Scientist: The target is a bacterial DUF1844 domain-containing protein. Where does the nanobody sit on it?

Colleague: It is modelled against a mostly helical face and an adjoining loop. The structures are predictions, and every effect on binding is judged from a model's scoring of the interface rather than measured.

Scientist: The target sequence is: MSKKGDGFTMEEEGKQKLSTREAMPKIDFSSFILSLYSSGLVQLGKVEEPSTGKKSVNLDLAQHSIDMIAMLEEKTCGNLTSDEENLLKTLLSELRLAYVEARA

The starting nanobody, numbered sequentially rather than by an antibody scheme, is: EVQLVESGGGLVQPGGSLTLSCAASGFTRRPIFMAWYRQAPGKKRELVAGIIGDRLTIYMDSVKGRFTISRDNAKNSVYLQMNSLRAEDTAVYYCATAQWNDIGGSYGFFLDLWGQGTLVTVSS

In silico complex, binder last:
Amino acid sequence: MSKKGDGFTMEEEGKQKLSTREAMPKIDFSSFILSLYSSGLVQLGKVEEPSTGKKSVNLDLAQHSIDMIAMLEEKTCGNLTSDEENLLKTLLSELRLAYVEARA
Amino acid sequence: EVQLVESGGGLVQPGGSLTLSCAASGFTRRPIFMAWYRQAPGKKRELVAGIIGDRLTIYMDSVKGRFTISRDNAKNSVYLQMNSLRAEDTAVYYCATAQWNDIGGSYGFFLDLWGQGTLVTVSS
């Protein structure tokens, strides 16, 4: 039997008046861009791949990730909040720099 | 099976500080990306901070310099230290990550696991 209700209500402290009715949107723009950026970093060997725990470099896949973010920048021009635009530009610039470093 | 549980929310005065915690359990391998999001009433959910791998951190401009994300791999926990809090920081804060998924390739980093949220209220 799950202890979901019992374990959580044992303390009774101020919890869960908040429902998660809107908490589960699957993707927003920032989350999507971060996902693409994170994939690019894995493909450039900057972080470990989740399934193996190892670093490796795949420049073709990394270029693909960069291309997807660049395409999103073009398609969303004029349509982003200031924070979204700044995040996208920063992540794209960092990923491009990391690509050049990985190629060298 | 895999769970994220946030804690540490509460009522705090402007200029104050608060530390949020996210306890992760059930992971076979620690998630590569963990993030804090927040949602104020009537507003869209927005990214606050993310941590990729062990130490690569990213912040939205509105919290940069005031908030710090960190993780403790021994405790499978992620933290958000919030300083210099303002009324506009009032929101429900959510911890989020992506489960690795074999379907569709090696790079499924969609944020598909979220906690229940913890309320932070900044009010005088």

What does R29Y do in CDR1?

Colleague: Binder Arg29 hydrogen-bonds to the backbone of target Pro50 and Ser51 and rests against Pro50 and Thr52. The mutant ranks higher and becomes the reference, the design that further swaps build on. Tyr29 keeps only the Pro50 contact, but the pose shifts, bringing binder Trp100 to target Val42 and binder Asp102 to target Ser51. The gain may come from that repositioning.

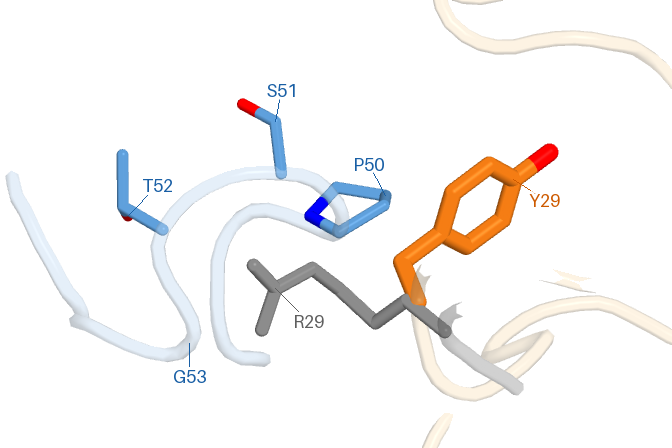
R29Y, with the old side chain gray, the new one orange, and target Pro50 through Gly53 blue. Each close-up shows one of several predicted models, with close polar atoms joined by dashes; some don't hold up in repeat predictions, and the text doesn't count them.

Scientist: What about F33I/A98D?

Colleague: In CDR1, Phe33 lies against target Leu34 and Ser38, while CDR3's Ala98 grazes target Ser35. Computed binding goes up, and both swaps carry forward. Ile33 retains Leu34, Asp98 hydrogen-bonds to Ser38, and binder Leu56 reaches target Thr90 and Glu94. A smaller hydrophobe or a new polar partner could help, but their effects aren't separated.

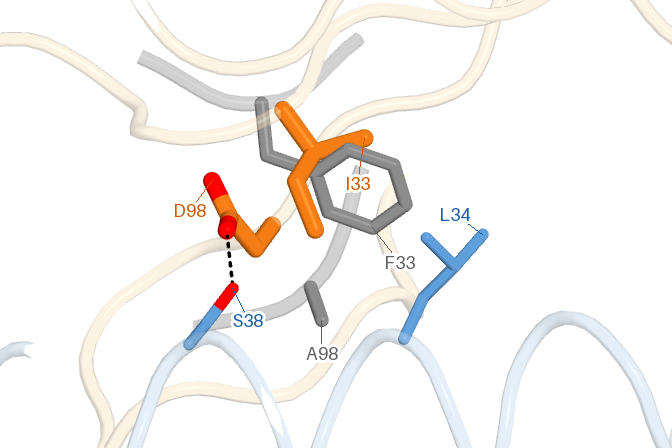
F33I/A98D beside target Leu34 and Ser38.

Scientist: And I32V/D98I?

Colleague: Binder Ile32 touches target Ser38 and Val47, and Asp98 has its hydrogen bond to Ser38. This mutant is inferior by the score. Val32 keeps its partners and adds target Pro50, while Ile98 meets target Ser31 and Ser35. Putting a hydrophobe among serines may be unfavorable, though either swap could be responsible.

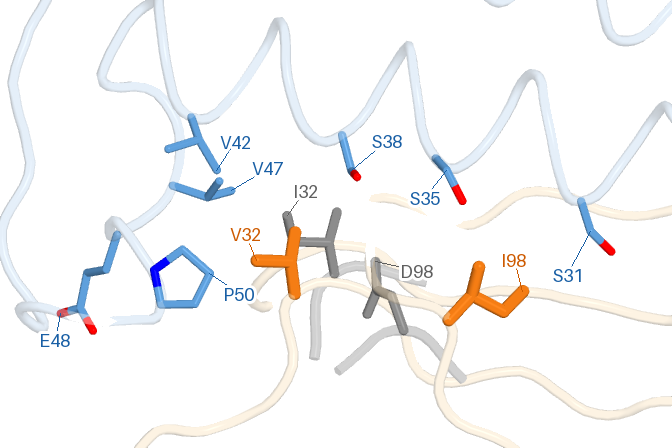
I32V/D98I with target Ser31, Ser35, Ser38, Val47 and Pro50.

Scientist: How does N101Y fare in CDR3?

Colleague: Binder Asn101 has no consistent partner. The mutant ranks about level, so the reference stays. Tyr101 reaches target Met1, and a contact with a potentially mobile chain end may be worth little.

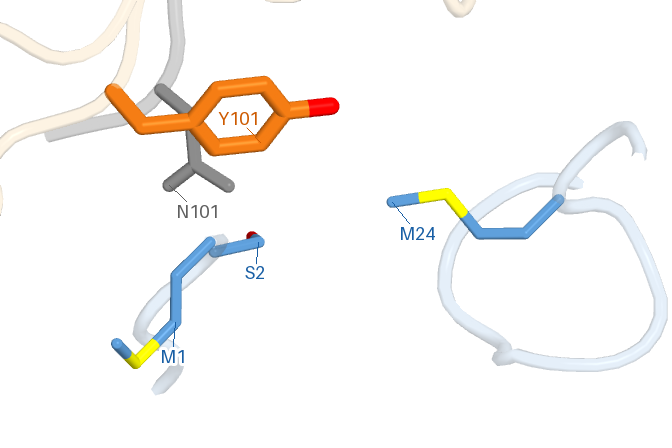
N101Y near target Met1, Ser2 and Met24.

Scientist: What happens with S106F, in the same loop?

Colleague: The backbone of binder Ser106 hydrogen-bonds to target Gln43. Computed binding goes down. Phe106 lies against target Leu61, His64 and Met68, but the Gln43 bond disappears, as does one from binder Leu111's backbone to target Ser35. The added packing apparently fails to repay those losses.

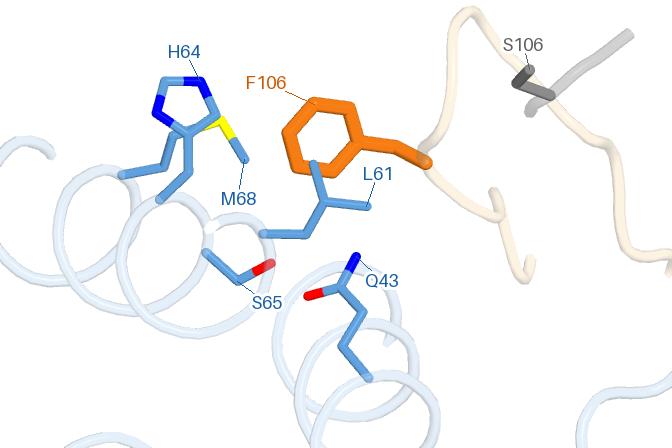
S106F with target Gln43, Leu61, His64 and Met68.

Scientist: And D102G?

Colleague: Binder Asp102 only brushes target Ser51. The mutant ranks lower. Gly102 has no regular contact, and binder Asp98 and Ser106 lose their hydrogen bonds to target Ser38 and Gln43, respectively. Glycine may loosen CDR3 enough to disturb its other contacts.

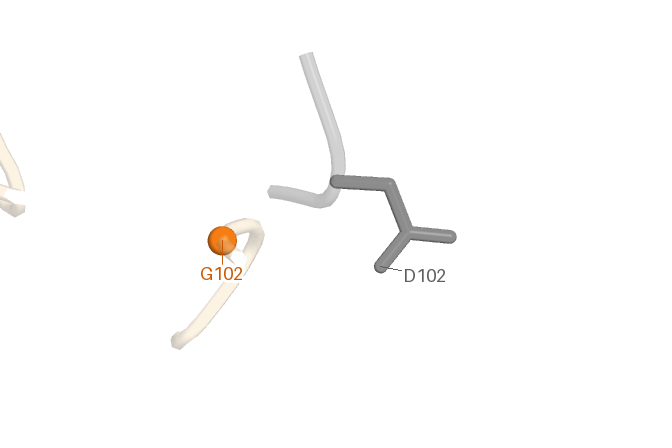
D102G, with no target residue near enough to be drawn.

Scientist: What does Y29R/N101Y give?

Colleague: Binder Tyr29 rests on target Pro50, and Asn101 has no stable partner. Computed binding goes up sharply, making this the new reference. Arg29 touches Pro50 and hydrogen-bonds to its backbone, Tyr101 grazes target Gln16, and the shifted pose sets binder Arg55 against target Leu41. Since N101Y alone changes little and tyrosine beats arginine at 29 in the starting design, arginine's value seems to depend on the surrounding sequence.

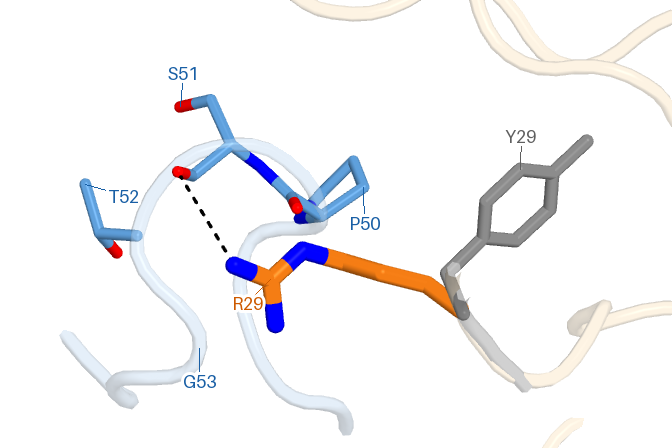
Y29R beside target Pro50, Ser51 and Thr52.

Scientist: From there, what about R29Y/D102Y?

Colleague: Binder Arg29 has that bond to target Pro50, while Asp102 now lacks a regular partner. The score is about unchanged, and the reference holds. Tyr29 skims Pro50, and Tyr102 skims target Met10. Either the arginine's bond is dispensable here or the second swap offsets its loss.

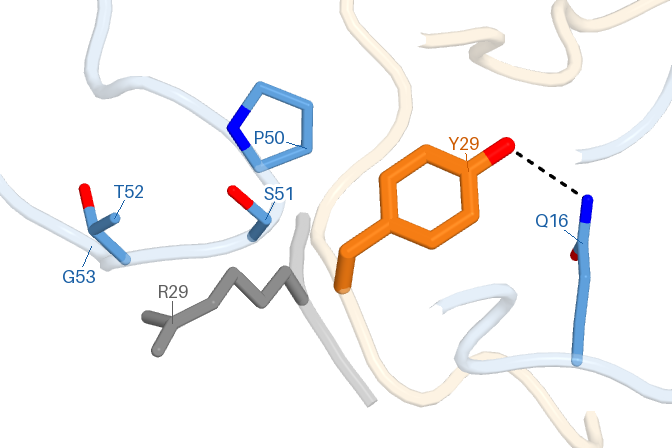
R29Y with target Gln16, Pro50 and Ser51.

Scientist: And Q99R/Y101R in CDR3?

Colleague: Binder Gln99 makes no lasting contact, and Tyr101 just reaches target Gln16. The mutant ranks far lower. Neither arginine settles on the target. Binder Arg30 gains a salt bridge to target Glu48, but CDR2's Ile52 and Arg55 leave target Tyr37 and Leu41. The added positive charge may alter how the loop sits, though this pair alone can't assign blame.

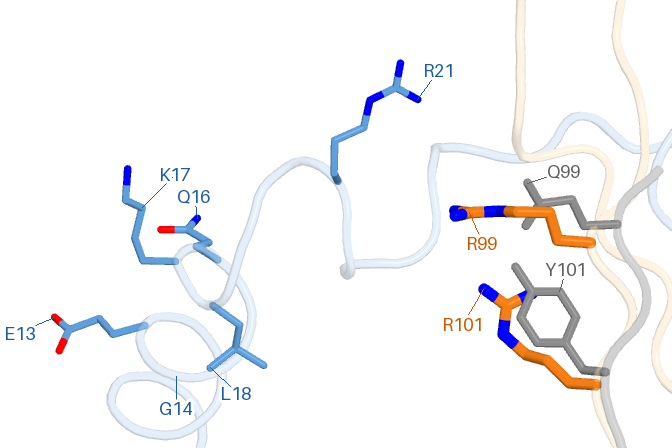
Q99R/Y101R near target Gln16, Lys17 and Arg21.

Scientist: How about Q99R/I103F?

Colleague: Neither Gln99 nor Ile103 of the binder consistently touches the target. Computed binding stays about the same, so neither swap is kept. Arg99 brushes target Lys4, and Phe103 remains unengaged. Both positions may be peripheral, although hydrogen bonds to target Ser30 and Gln43 drop out elsewhere.

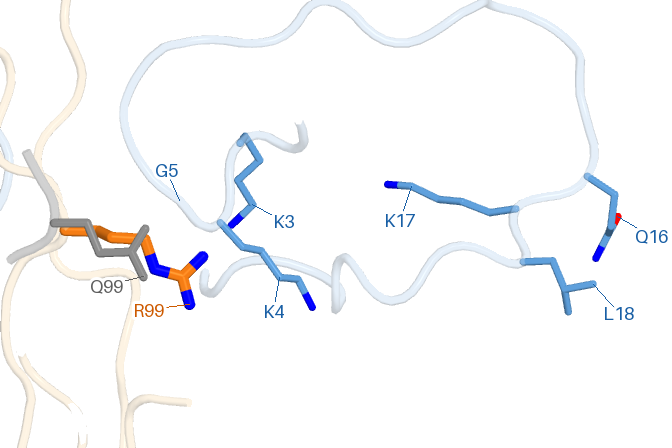
Q99R near target Lys4, Gln16 and Lys17.

Scientist: What does Y107L/F110D do, farther along CDR3?

Colleague: Binder Tyr107 contacts target Val42, Glu49, Pro50 and Ser51, hydrogen-bonding to Ser51 and, through its backbone, to Ser39. Binder Phe110 covers target Ser35. The mutant is inferior by the score. Leu107 retains Ser39, Val42 and Pro50 but loses Glu49 and Ser51, and Asp110 finds no partner. Losing tyrosine's reach and hydroxyl, phenylalanine's packing, or both could explain it.

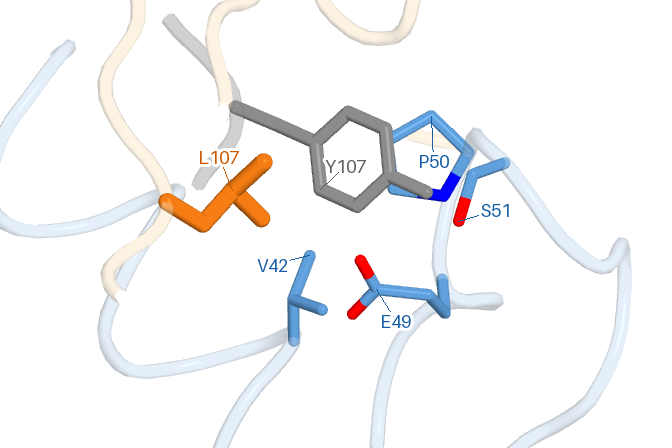
Y107L with target Val42, Glu49, Pro50 and Ser51.

Scientist: And I33Y/G105E?

Colleague: Binder Ile33 sits against target Leu34 and Ser38, and CDR3's Gly105 lightly touches target Leu61. Computed binding goes down steeply. The nanobody takes a different pose, with Tyr33 on Leu34 and Glu105 grazing target Pro50. Tyrosine may crowd the helix, or glutamate may disrupt a turn that needs glycine.

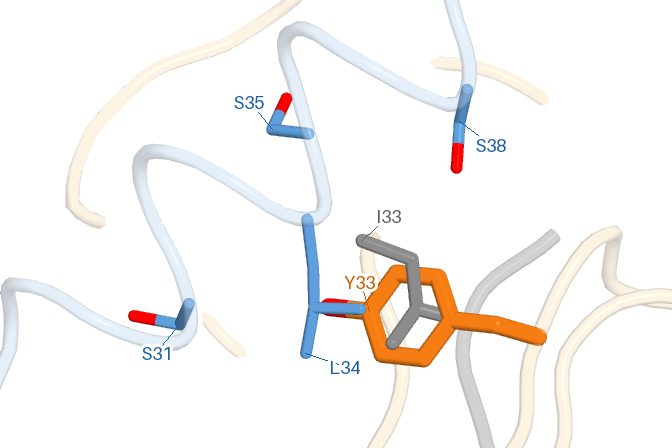
I33Y beside target Ser31, Leu34, Ser35 and Ser38.

Scientist: What about F110D/L111V?

Colleague: Binder Phe110 and Leu111 rest on target Ser35 and Ser31, respectively. This mutant ranks far lower. Asp110 again has no partner, Val111 meets target Lys26 instead, and binder Arg55 leaves target Leu41 and Ala98. Both mutants containing F110D suffer, suggesting that a carboxylate replaces the ring poorly, but neither isolates that swap.

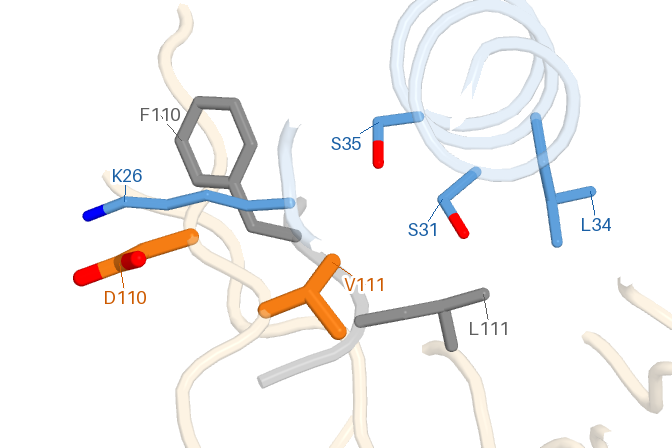
F110D/L111V with target Lys26, Ser31, Leu34 and Ser35.

Scientist: How does R29L/I103L compare?

Colleague: Binder Arg29 touches target Pro50 and bonds to its backbone, while Ile103 has no lasting contact. The mutant ranks lower. Leu29 still touches Pro50, and Leu103 stays unengaged. Leucine lacks the polar end of arginine or tyrosine, which might matter beside this loop, but I103L could also contribute.

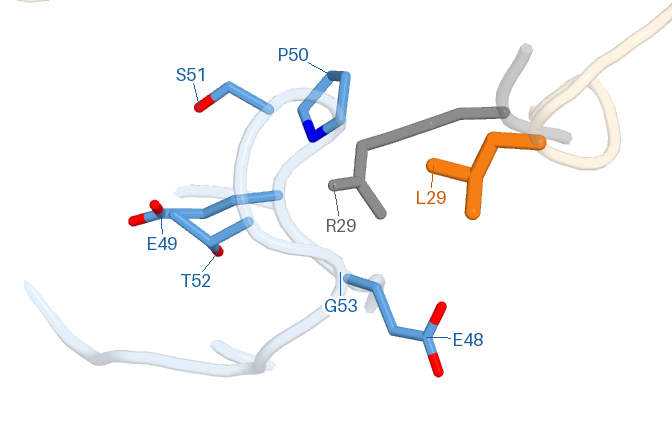
R29L beside target Glu48 through Gly53.

Scientist: And Y101R alone?

Colleague: Binder Tyr101 has only its glancing contact with target Gln16. The mutant is far inferior by the score. Arg101 brushes target Met24, binder Arg55 leaves target Leu41, and the framework's Tyr37 moves its hydrogen bond from target Ser30 to Ser31. Position 101's own contacts don't explain so large a drop; it may act through the overall pose.

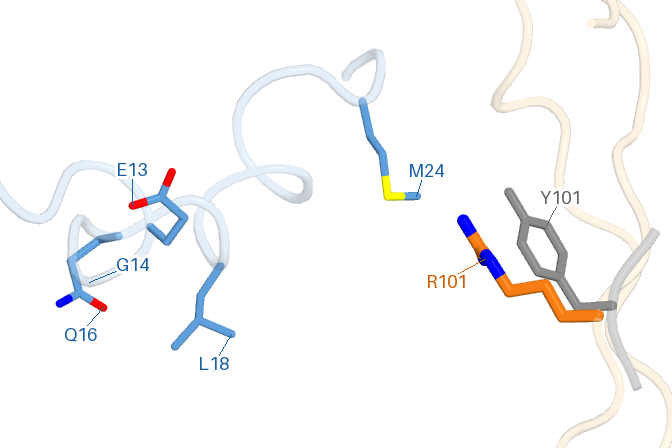
Y101R near target Gln16, Leu18 and Met24.

Scientist: What comes of Q99T/F109S?

Colleague: Binder Gln99 has no regular partner, whereas Phe109 nestles among target Ser38, Ser39, Val42 and Pro50, its backbone bonded to Ser35. Computed binding goes down a long way. Thr99 is unengaged, and Ser109 keeps only the backbone bond. Losing a ring that spans the target's helix and loop is the likely cause, although the swaps come together.

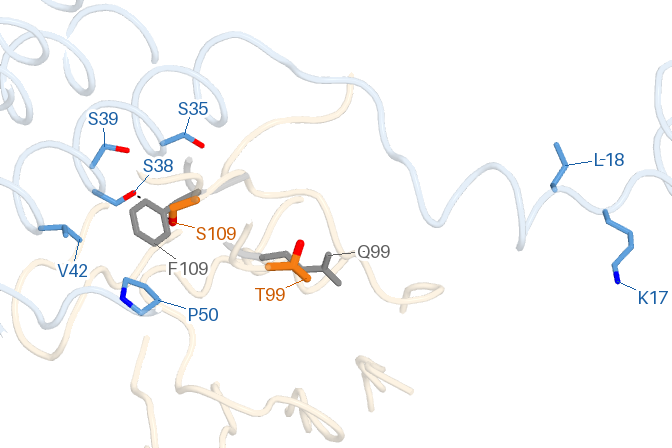
Q99T/F109S with target Ser35, Ser38, Ser39, Val42 and Pro50.

Scientist: And W100N/Y101W?

Colleague: Binder Trp100 lies on target Pro50 and Ser51, and Tyr101 skims target Gln16. The mutant ranks far lower. Asn100 loses contact, Trp101 meets target Met24, and binder Tyr107 comes off target Glu49 and Pro50. Aromatic rings stack well on proline, so removing Trp100 plausibly hurts, but the larger ring at 101 may share the blame.

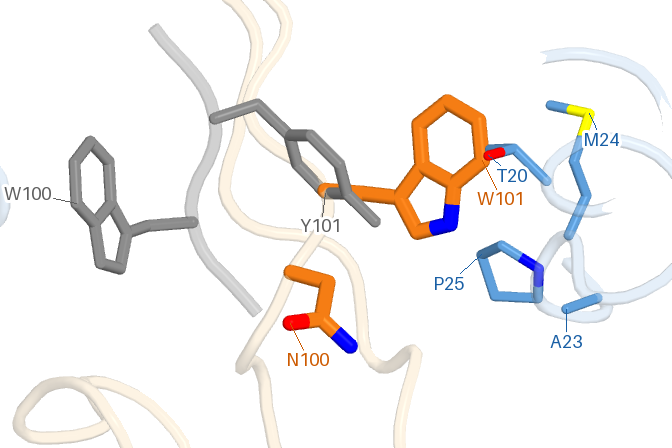
W100N/Y101W near target Thr20, Ala23, Met24 and Pro25.

Scientist: What does Q99R do by itself?

Colleague: Binder Gln99 holds no steady contact. The mutant is about even by the score, and the reference stands. Arg99 finds no partner either, which probably explains the tolerance. Together with the result for Y101R alone, this points to position 101 as the source of the drop in Q99R/Y101R.

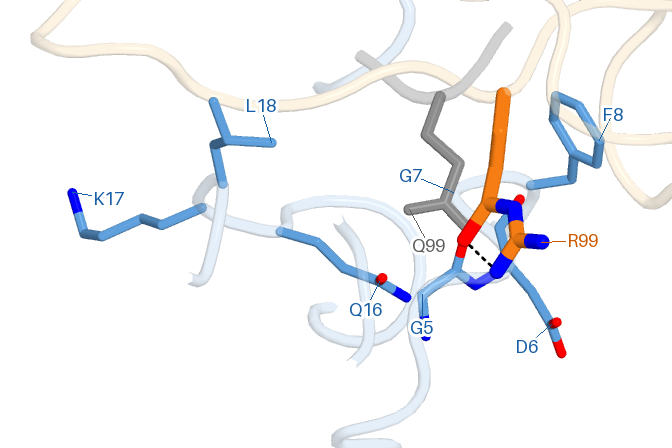
Q99R near target Asp6, Phe8, Gln16 and Lys17.

Scientist: Which design ranks highest overall?

Colleague: The reference established by Y29R/N101Y. It differs from the start by F33I/A98D/N101Y, with arginine back at 29. It ranks far above the start, and its interface is confidently predicted.

Its sequence is: EVQLVESGGGLVQPGGSLTLSCAASGFTRRPIIMAWYRQAPGKKRELVAGIIGDRLTIYMDSVKGRFTISRDNAKNSVYLQMNSLRAEDTAVYYCATDQWYDIGGSYGFFLDLWGQGTLVTVSS

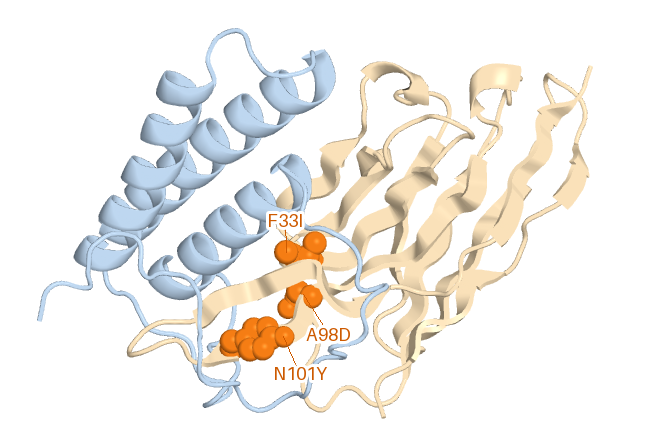
The final complex, with the target pale blue, the binder pale orange, and the F33I/A98D/N101Y side chains as orange spheres.

Scientist: So what does this target want from a binder?

Colleague: The predictions favor an aromatic CDR3. Binder Trp100, Tyr107 and Phe109 gather around target Pro50, the latter two also covering Val42, while binder Phe110 and Leu111 lie on target Ser35 and Ser31. Hydrogen bonds to target Ser35, Ser39, Gln43 and Ser51 accompany that packing. Most of the evidence for these rings comes from paired swaps.

In CDR1, the favored design has isoleucine at 33 against target Leu34 and Ser38, and arginine at 29 reaching the backbone of target Pro50, though tyrosine serves in some backgrounds. Aspartate at 98 arrives with Ile33, but its bond to Ser38 doesn't persist, so its own value is uncertain. CDR2 adds packing on target Leu34, Tyr37 and Leu41, plus a salt bridge from binder Arg55 to target Glu101.

On the binder, the predictions favor tyrosine over arginine at 101, aspartate over glycine at 102, and serine over phenylalanine at 106, while 99 accepts glutamine or arginine. They argue against replacing the contacting rings with small or charged side chains, and against assuming that a residue with little direct contact is free to change.